Interviewer: The target is the addiction module toxin RelE from Cytophagia: MNFNVRATLGFKRQLKKIVKKHPDMKGQIDKLIDVLTIEPSMGTPLGKDCFKIRLAIPSKNKGKSGGARVITHVKVLGEVVFLLSIYDKSEQDSVTDATLDTWIEDLSE

The starting nanobody, numbered sequentially along its chain, is: DVQLQASGGGSVQAGGSLRLSCVASQNVSSFLSMGWYRQVPGSQRERVALIANGLAFYAGSVEGRFTISRDNAKNSIYLQMNNLKPEDSAVYYCRALDSRIYWGQGTQVTVSS

Here is the predicted structure of the unmutated complex.
Amino acid sequence: MNFNVRATLGFKRQLKKIVKKHPDMKGQIDKLIDVLTIEPSMGTPLGKDCFKIRLAIPSKNKGKSGGARVITHVKVLGEVVFLLSIYDKSEQDSVTDATLDTWIEDLSE
Amino acid sequence: DVQLQASGGGSVQAGGSLRLSCVASQNVSSFLSMGWYRQVPGSQRERVALIANGLAFYAGSVEGRFTISRDNAKNSIYLQMNNLKPEDSAVYYCRALDSRIYWGQGTQVTVSS
């Protein structure tokens, strides 16, 4: 069973900023999207059917910061995974529940 | 039909290391994903590590300690387990996915404190 993967406008804006600094992240995201179509619930659960996925930034030094984080929301009944956010862990801490609520509410529209 | 043979389990003291191997009856590169799962009696199998499309993913409880890898020449995937803890004790299963899910026979890992 394959899930559809959809990126929000917010995710696309954040990805554009990261790809400007790390052009090879585009390929990493393309690979992650392929994985999510068959493994939609991967990552660390954040609650609210959201997950945090750790993704390497290939151009960074080994052993640094741990790369990028991708936040997803899975709608099982709709067979869709939303890409909500992507950020460099060295530039941003975790995501709050209030922020997750805002992102999920925006999907309804 | 696809066959997966897991091996490399055993008994080790906390802080020790083990390397699990899973040999497939077909090219491991032909699967959409492969991974390692573990199960303690009375619980559901939990995902430990996944390799798919050139990316590796780990459960939070094992990240930094376990490494999944693939060797296409030997039709195998591996799980290098370092700094083992008693809570890592379980039966470990190799899993492969294409249009179907395939499971290997389990290999027991026992970590004593």

Designer: All structures and binding effects here are computed predictions, not measurements.

Interviewer: Could you estimate whether the binder mutations L55I, F57Y and L97R strengthen, weaken or preserve binding?

Designer: They weaken it, by this estimate. They reshape two CDR2 side chains and add a charge to CDR3, but neither version has a reliable pose, so contacts can't explain the decline. The starting design remains the parent sequence.

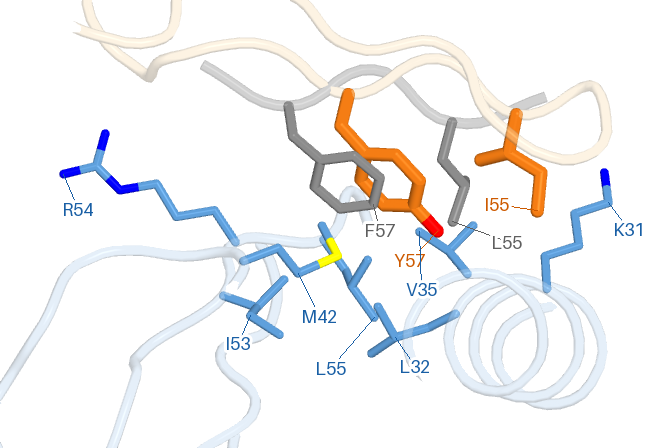
F57Y and L55I near target K31, L32, V35, M42 and I53, with old side chains gray, new ones orange and target residues blue. These views use one predicted model apiece and draw its polar contacts as dashes; some don't hold up in repeat predictions, and the text doesn't count them.

Interviewer: Is the L32F, L55V, R95N variant a weaker or stronger partner?

Designer: Weaker, the prediction suggests. CDR1 gains a ring, CDR2 loses some bulk and CDR3 loses a charge. Again, no dependable pose shows which matters.

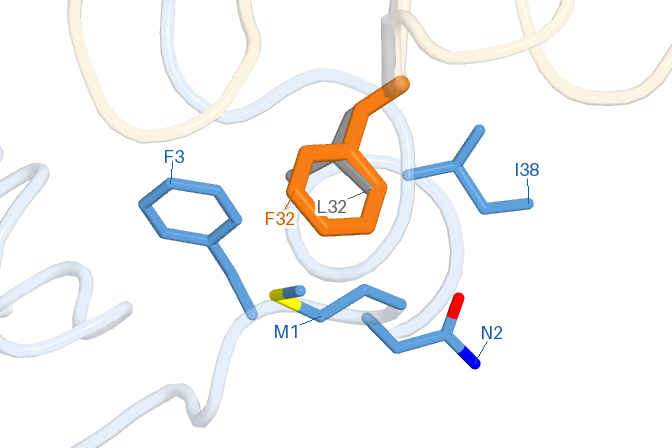
L32F, superimposed, with target M1, N2, F3 and I38.

Interviewer: Do N53I, L55Y and L97W weaken or strengthen binding?

Designer: They're predicted to weaken it. Adding hydrophobic and aromatic bulk to CDR2 and CDR3 still yields no settled placement, so the parent sequence stays.

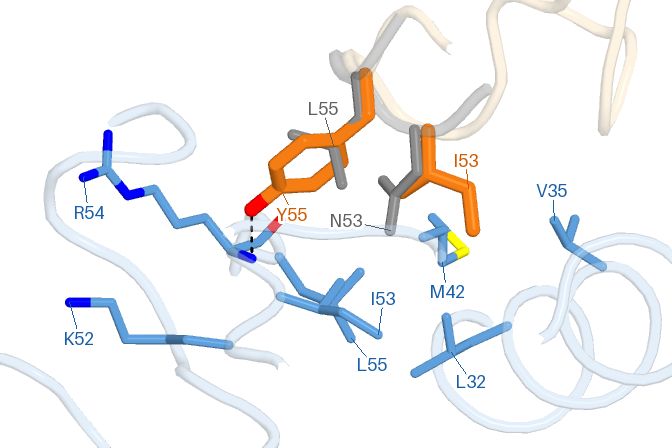
N53I and L55Y, superimposed, with target L32, V35, M42 and I53.

Interviewer: Any binding benefit from L32V with L97R?

Designer: Yes, a predicted benefit, and a credible pose emerges. V32 in CDR1 rests against target I38. R97 in CDR3 hydrogen-bonds to that residue's backbone and forms a salt bridge with target E39. Arginine plausibly suits this spot, where a helix gives way to an acidic loop, because it offers both charge and hydrogen-bond donors. Still, L97R also appeared in the unsuccessful first trial, and neither mutation is isolated. Both enter the parent sequence.

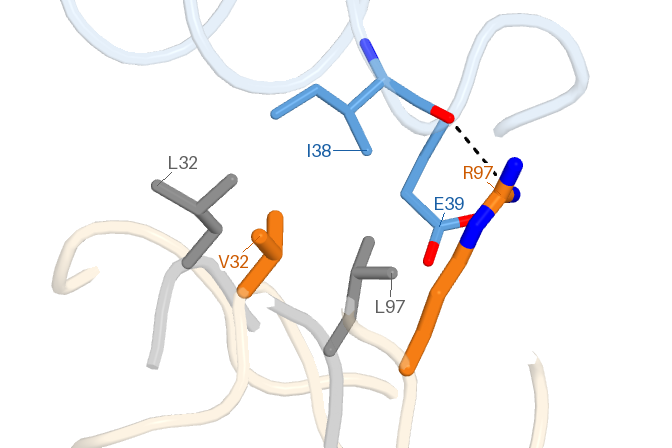
L97R and L32V beside target I38 and E39.

Interviewer: What's your estimate for L50V, N53W and R97K together?

Designer: Much weaker binding, by this estimate, with no trustworthy pose. In the parent sequence, CDR2's L50 touches target E39 and M42, while N53 hydrogen-bonds to the backbone of target K31. Tryptophan can't reproduce asparagine's geometry, and lysine keeps R97's charge with fewer hydrogen-bonding options. Any of the three could be responsible.

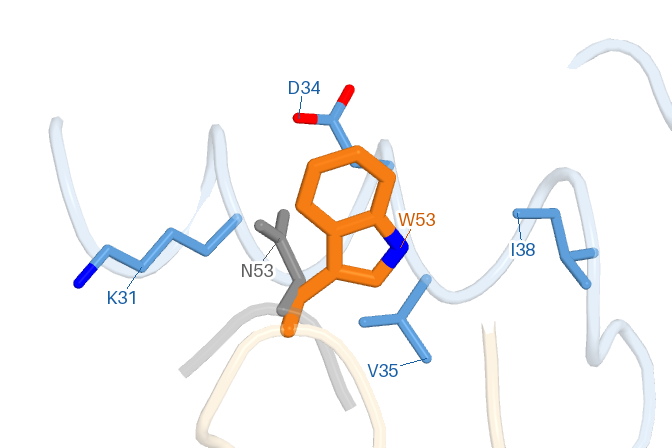
N53W with target K31, D34, V35 and I38.

Interviewer: Is the variant with only L50V a weaker or stronger partner?

Designer: Much stronger, it appears from the prediction. Valine keeps the contact with target M42 and gives up the one with E39, while binder N53 now also packs against target K31. Perhaps the shorter side chain stops crowding a charged group and lets CDR2 settle closer. L50V is carried forward, and the previous loss points toward N53W, R97K or both.

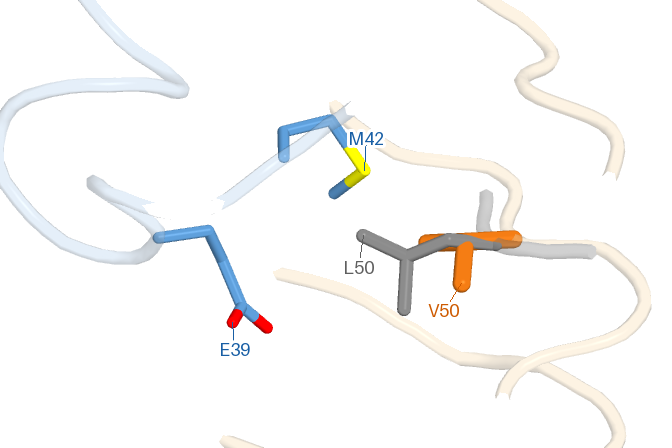
L50V beside target E39 and M42.

Interviewer: Do A52Y and F57V weaken or strengthen binding?

Designer: They weaken it sharply in the model, leaving the pose uncertain. Both sit in CDR2, where A52 lies against target V35 and F57 spans target L32, V35, M42 and I53. Tyrosine may be too large for alanine's space, and valine too small to cover that hydrophobic patch.

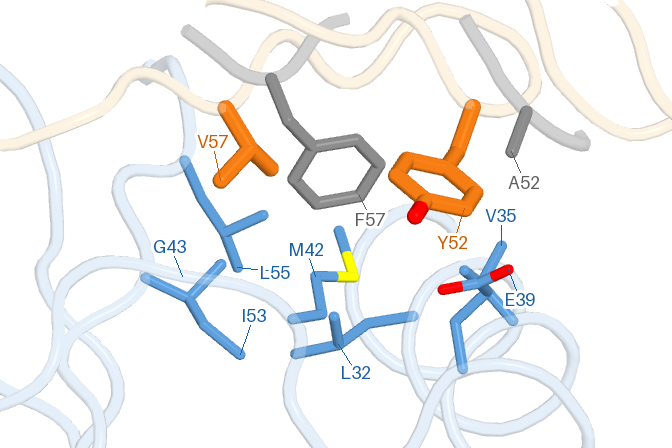
F57V and A52Y with target L32, V35, M42 and I53.

Interviewer: Any benefit from M34V, N53Y and A56K?

Designer: Yes, a predicted benefit. Position 53 trades its contacts with target K31 for a ring lying along D34, V35 and I38 on the target helix. Binder V32 largely lets go of I38, and framework R47 loses a hydrogen bond to target S41's backbone. Positions 34 in CDR1 and 56 in CDR2 make no lasting contact before or after. The ring's broader coverage might explain the gain, but indirect effects could too. All three join the parent sequence.

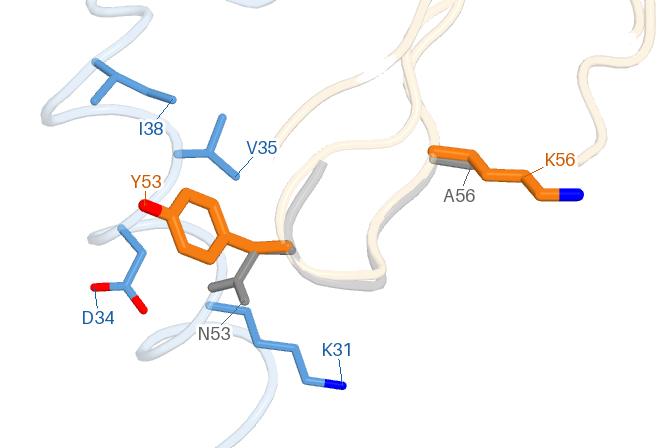
N53Y and A56K with target K31, D34, V35 and I38.

Interviewer: Would you estimate that Y53W, L55Y and F57W strengthen, weaken or preserve binding?

Designer: They weaken it greatly, by this estimate, and no reliable pose remains. Binder L55 normally nestles against target K31, L32 and L55, near the surfaces that Y53 and F57 cover. Enlarging all three probably overfills this stretch of CDR2.

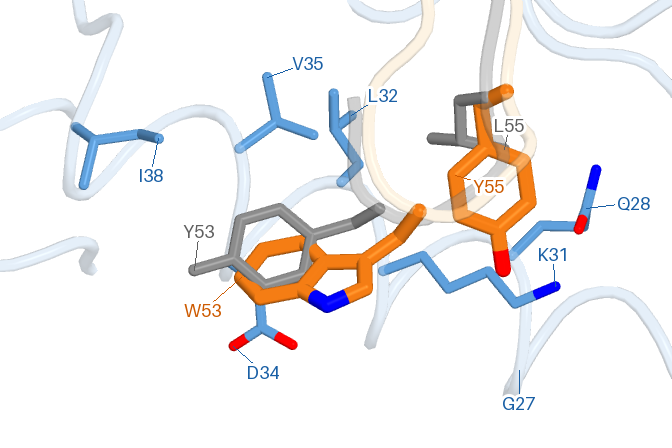
Y53W and L55Y, superimposed, with target K31, L32, D34, V35 and I38.

Interviewer: Is the S33G, F57I, R95K variant weaker or stronger?

Designer: Far weaker as modelled, without a clear placement. S33 in CDR1 only grazes target E39, but R95 in CDR3 forms a salt bridge with it. Lysine may not reproduce that pairing, isoleucine lacks F57's broad face, and glycine could loosen the loop. Their effects can't be separated.

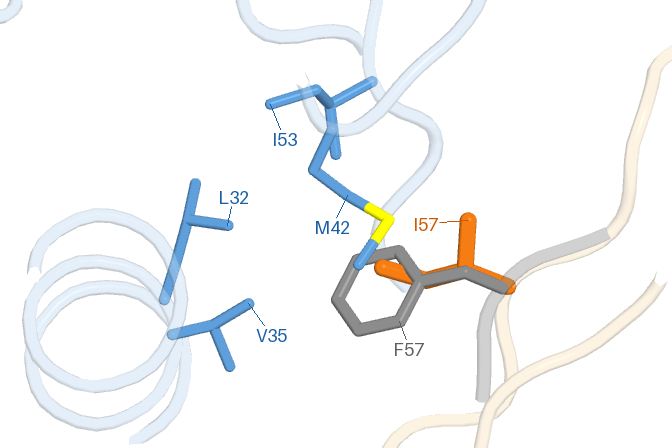
F57I, superimposed, with target L32, V35, M42 and I53.

Interviewer: Do V32K and Y53N weaken or strengthen binding?

Designer: Neither; predicted binding is about steady. K32 packs against target I38, which valine hardly reached, while binder R97 stops packing there. N53 gives up the ring's contacts but leans on target K31 and hydrogen-bonds to its backbone and to target D34. Polar bonds may substitute for aromatic packing here, or K32 may offset a loss. The parent sequence is kept.

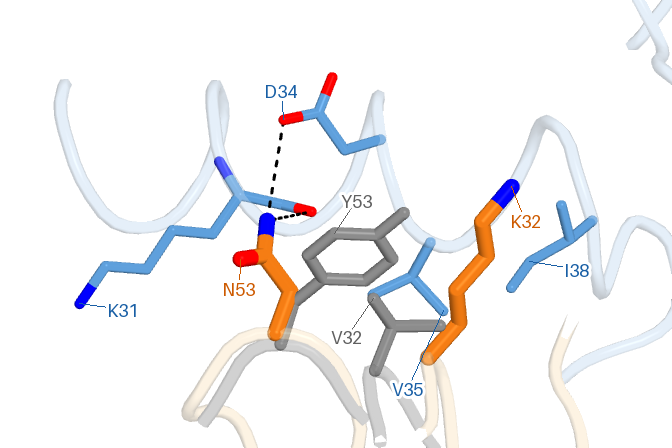
Y53N and V32K with target K31, D34, V35 and I38.

Interviewer: Any benefit from L55I, R95S and R97L?

Designer: None. They're a large predicted liability, and the pose becomes unreliable. Serine and leucine can't supply the two salt bridges to target E39, and leucine's side chain can't hydrogen-bond to I38's backbone. That seems a likely cause, though isoleucine's different branching may also disturb the packing at binder position 55.

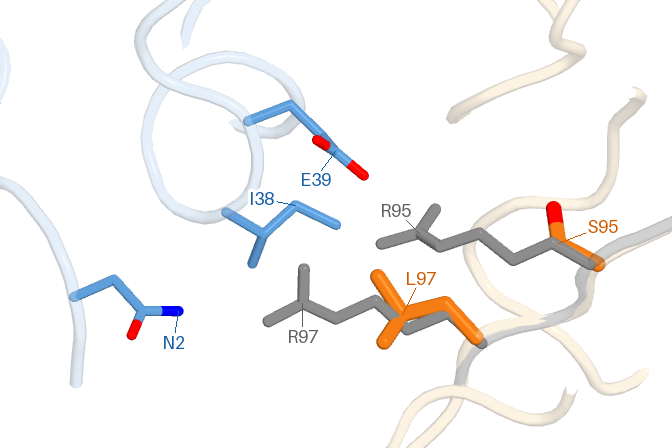
R97L and R95S, superimposed, with target N2, I38 and E39.

Interviewer: What's your best estimate for I101V?

Designer: It preserves binding, by this estimate. Neither side chain at this CDR3 position keeps contact with the target, so losing a methyl group probably matters little. The parent sequence retains isoleucine.

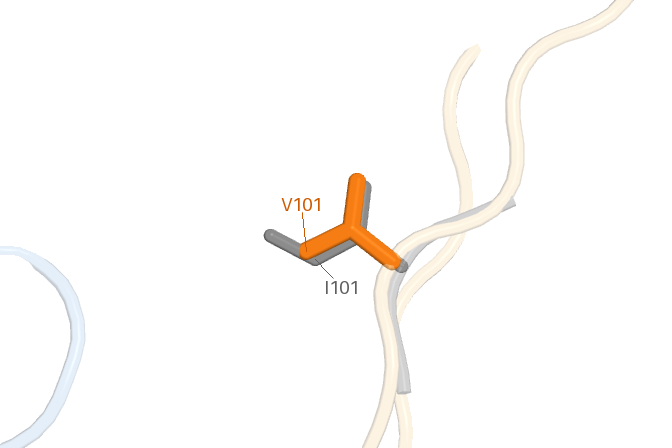
I101V, with no target residue close enough to draw.

Interviewer: Is the L55F, F57A, R97K variant a weaker or stronger partner?

Designer: Much weaker, the prediction says, with no convincing pose. Alanine removes the ring covering the target's hydrophobic patch, and a new ring at binder position 55 evidently doesn't rescue the combination. Lysine may also struggle to hold target I38 and E39 at once, as arginine does.

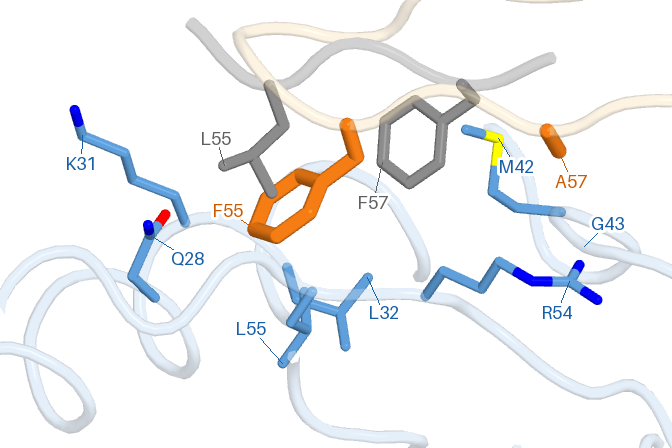
L55F and F57A with target K31, L32, M42 and L55.

Interviewer: Do F57I and R97L weaken or strengthen binding?

Designer: They're expected to weaken it greatly, and the placement is again uncertain. Isoleucine offers less surface for target L32, V35, M42 and I53, while leucine removes R97's salt bridge and backbone hydrogen bond. Two likely anchors change together, so neither takes sole blame.

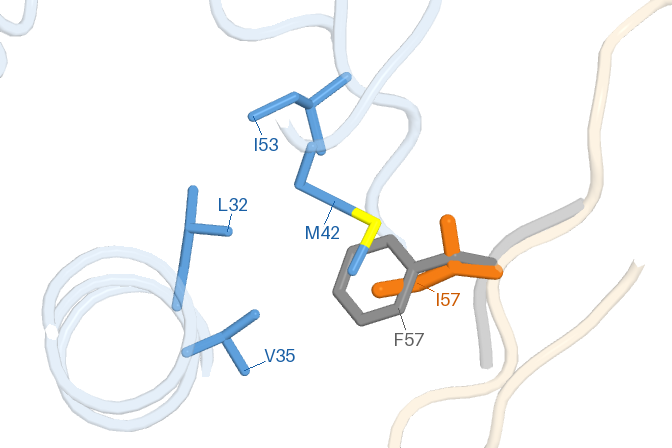
F57I, superimposed, with target L32, V35, M42 and I53.

Interviewer: Any benefit from V32P, Y53F and F57Y?

Designer: None; they're a major predicted liability. The nanobody adopts a different pose. P32 touches target I33, F53 leaves the D34, V35 and I38 surface for target V5, R6, A7, I33 and L83, and Y57 moves to target K26 and G27. Proline may distort CDR1, or the added hydroxyl may suit F57's hydrophobic site poorly, but the new contacts don't establish the cause.

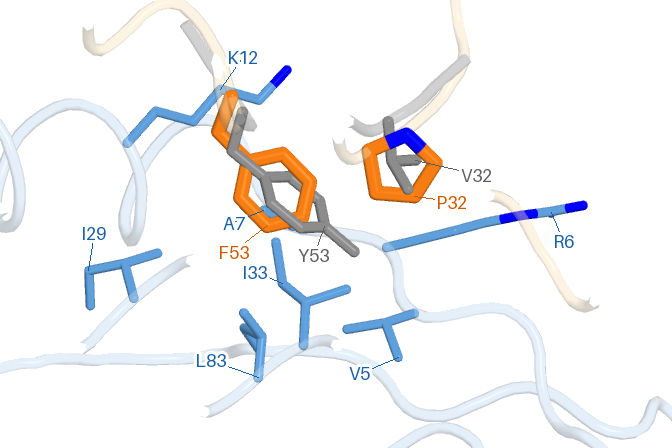
Y53F and V32P, superimposed, with target V5, R6, A7, I33 and L83.

Interviewer: Which design comes out best overall?

Designer: The parent sequence carrying L32V, M34V, L50V, N53Y, A56K and L97R. Its predicted binding is far better than the start's, with moderate confidence in the interface: DVQLQASGGGSVQAGGSLRLSCVASQNVSSFVSVGWYRQVPGSQRERVAVIAYGLKFYAGSVEGRFTISRDNAKNSIYLQMNNLKPEDSAVYYCRARDSRIYWGQGTQVTVSS

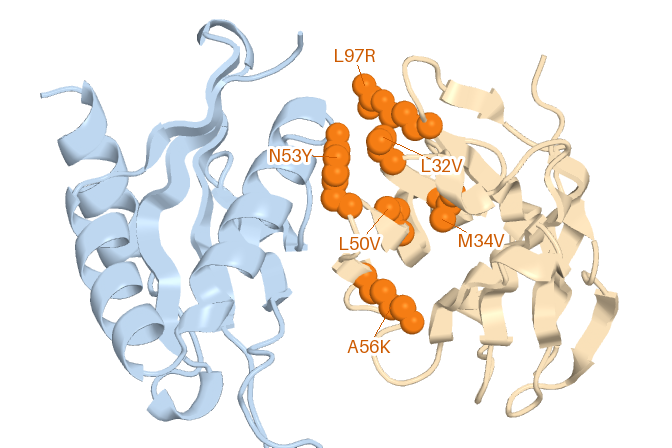
The final complex, with the target pale blue, the binder pale orange and side chains that differ from the start as orange spheres.

Interviewer: What does this target want from a binder?

Designer: The predictions favor hydrophobic packing from CDR2 beside positive charge from CDR3. Binder F57 covers target L32, V35, M42 and I53, with leucine at 55 alongside and a small alanine at 52 against target V35. Position 53 accommodates tyrosine along the helix, or hydrogen-bonding asparagine when paired with K32. At 50, valine over leucine is the one gain traced to a single mutation.

Arginines at binder positions 95 and 97 pair with target E39, and R97 also holds I38's backbone. From the framework, R47 rests on target M42 and E63 forms a salt bridge with target R54.

The predictions argue against crowding CDR2 with larger rings, or replacing L55, F57 or either CDR3 arginine, even with similar residues. Those mutations always came in combinations, so each position's individual importance remains an inference.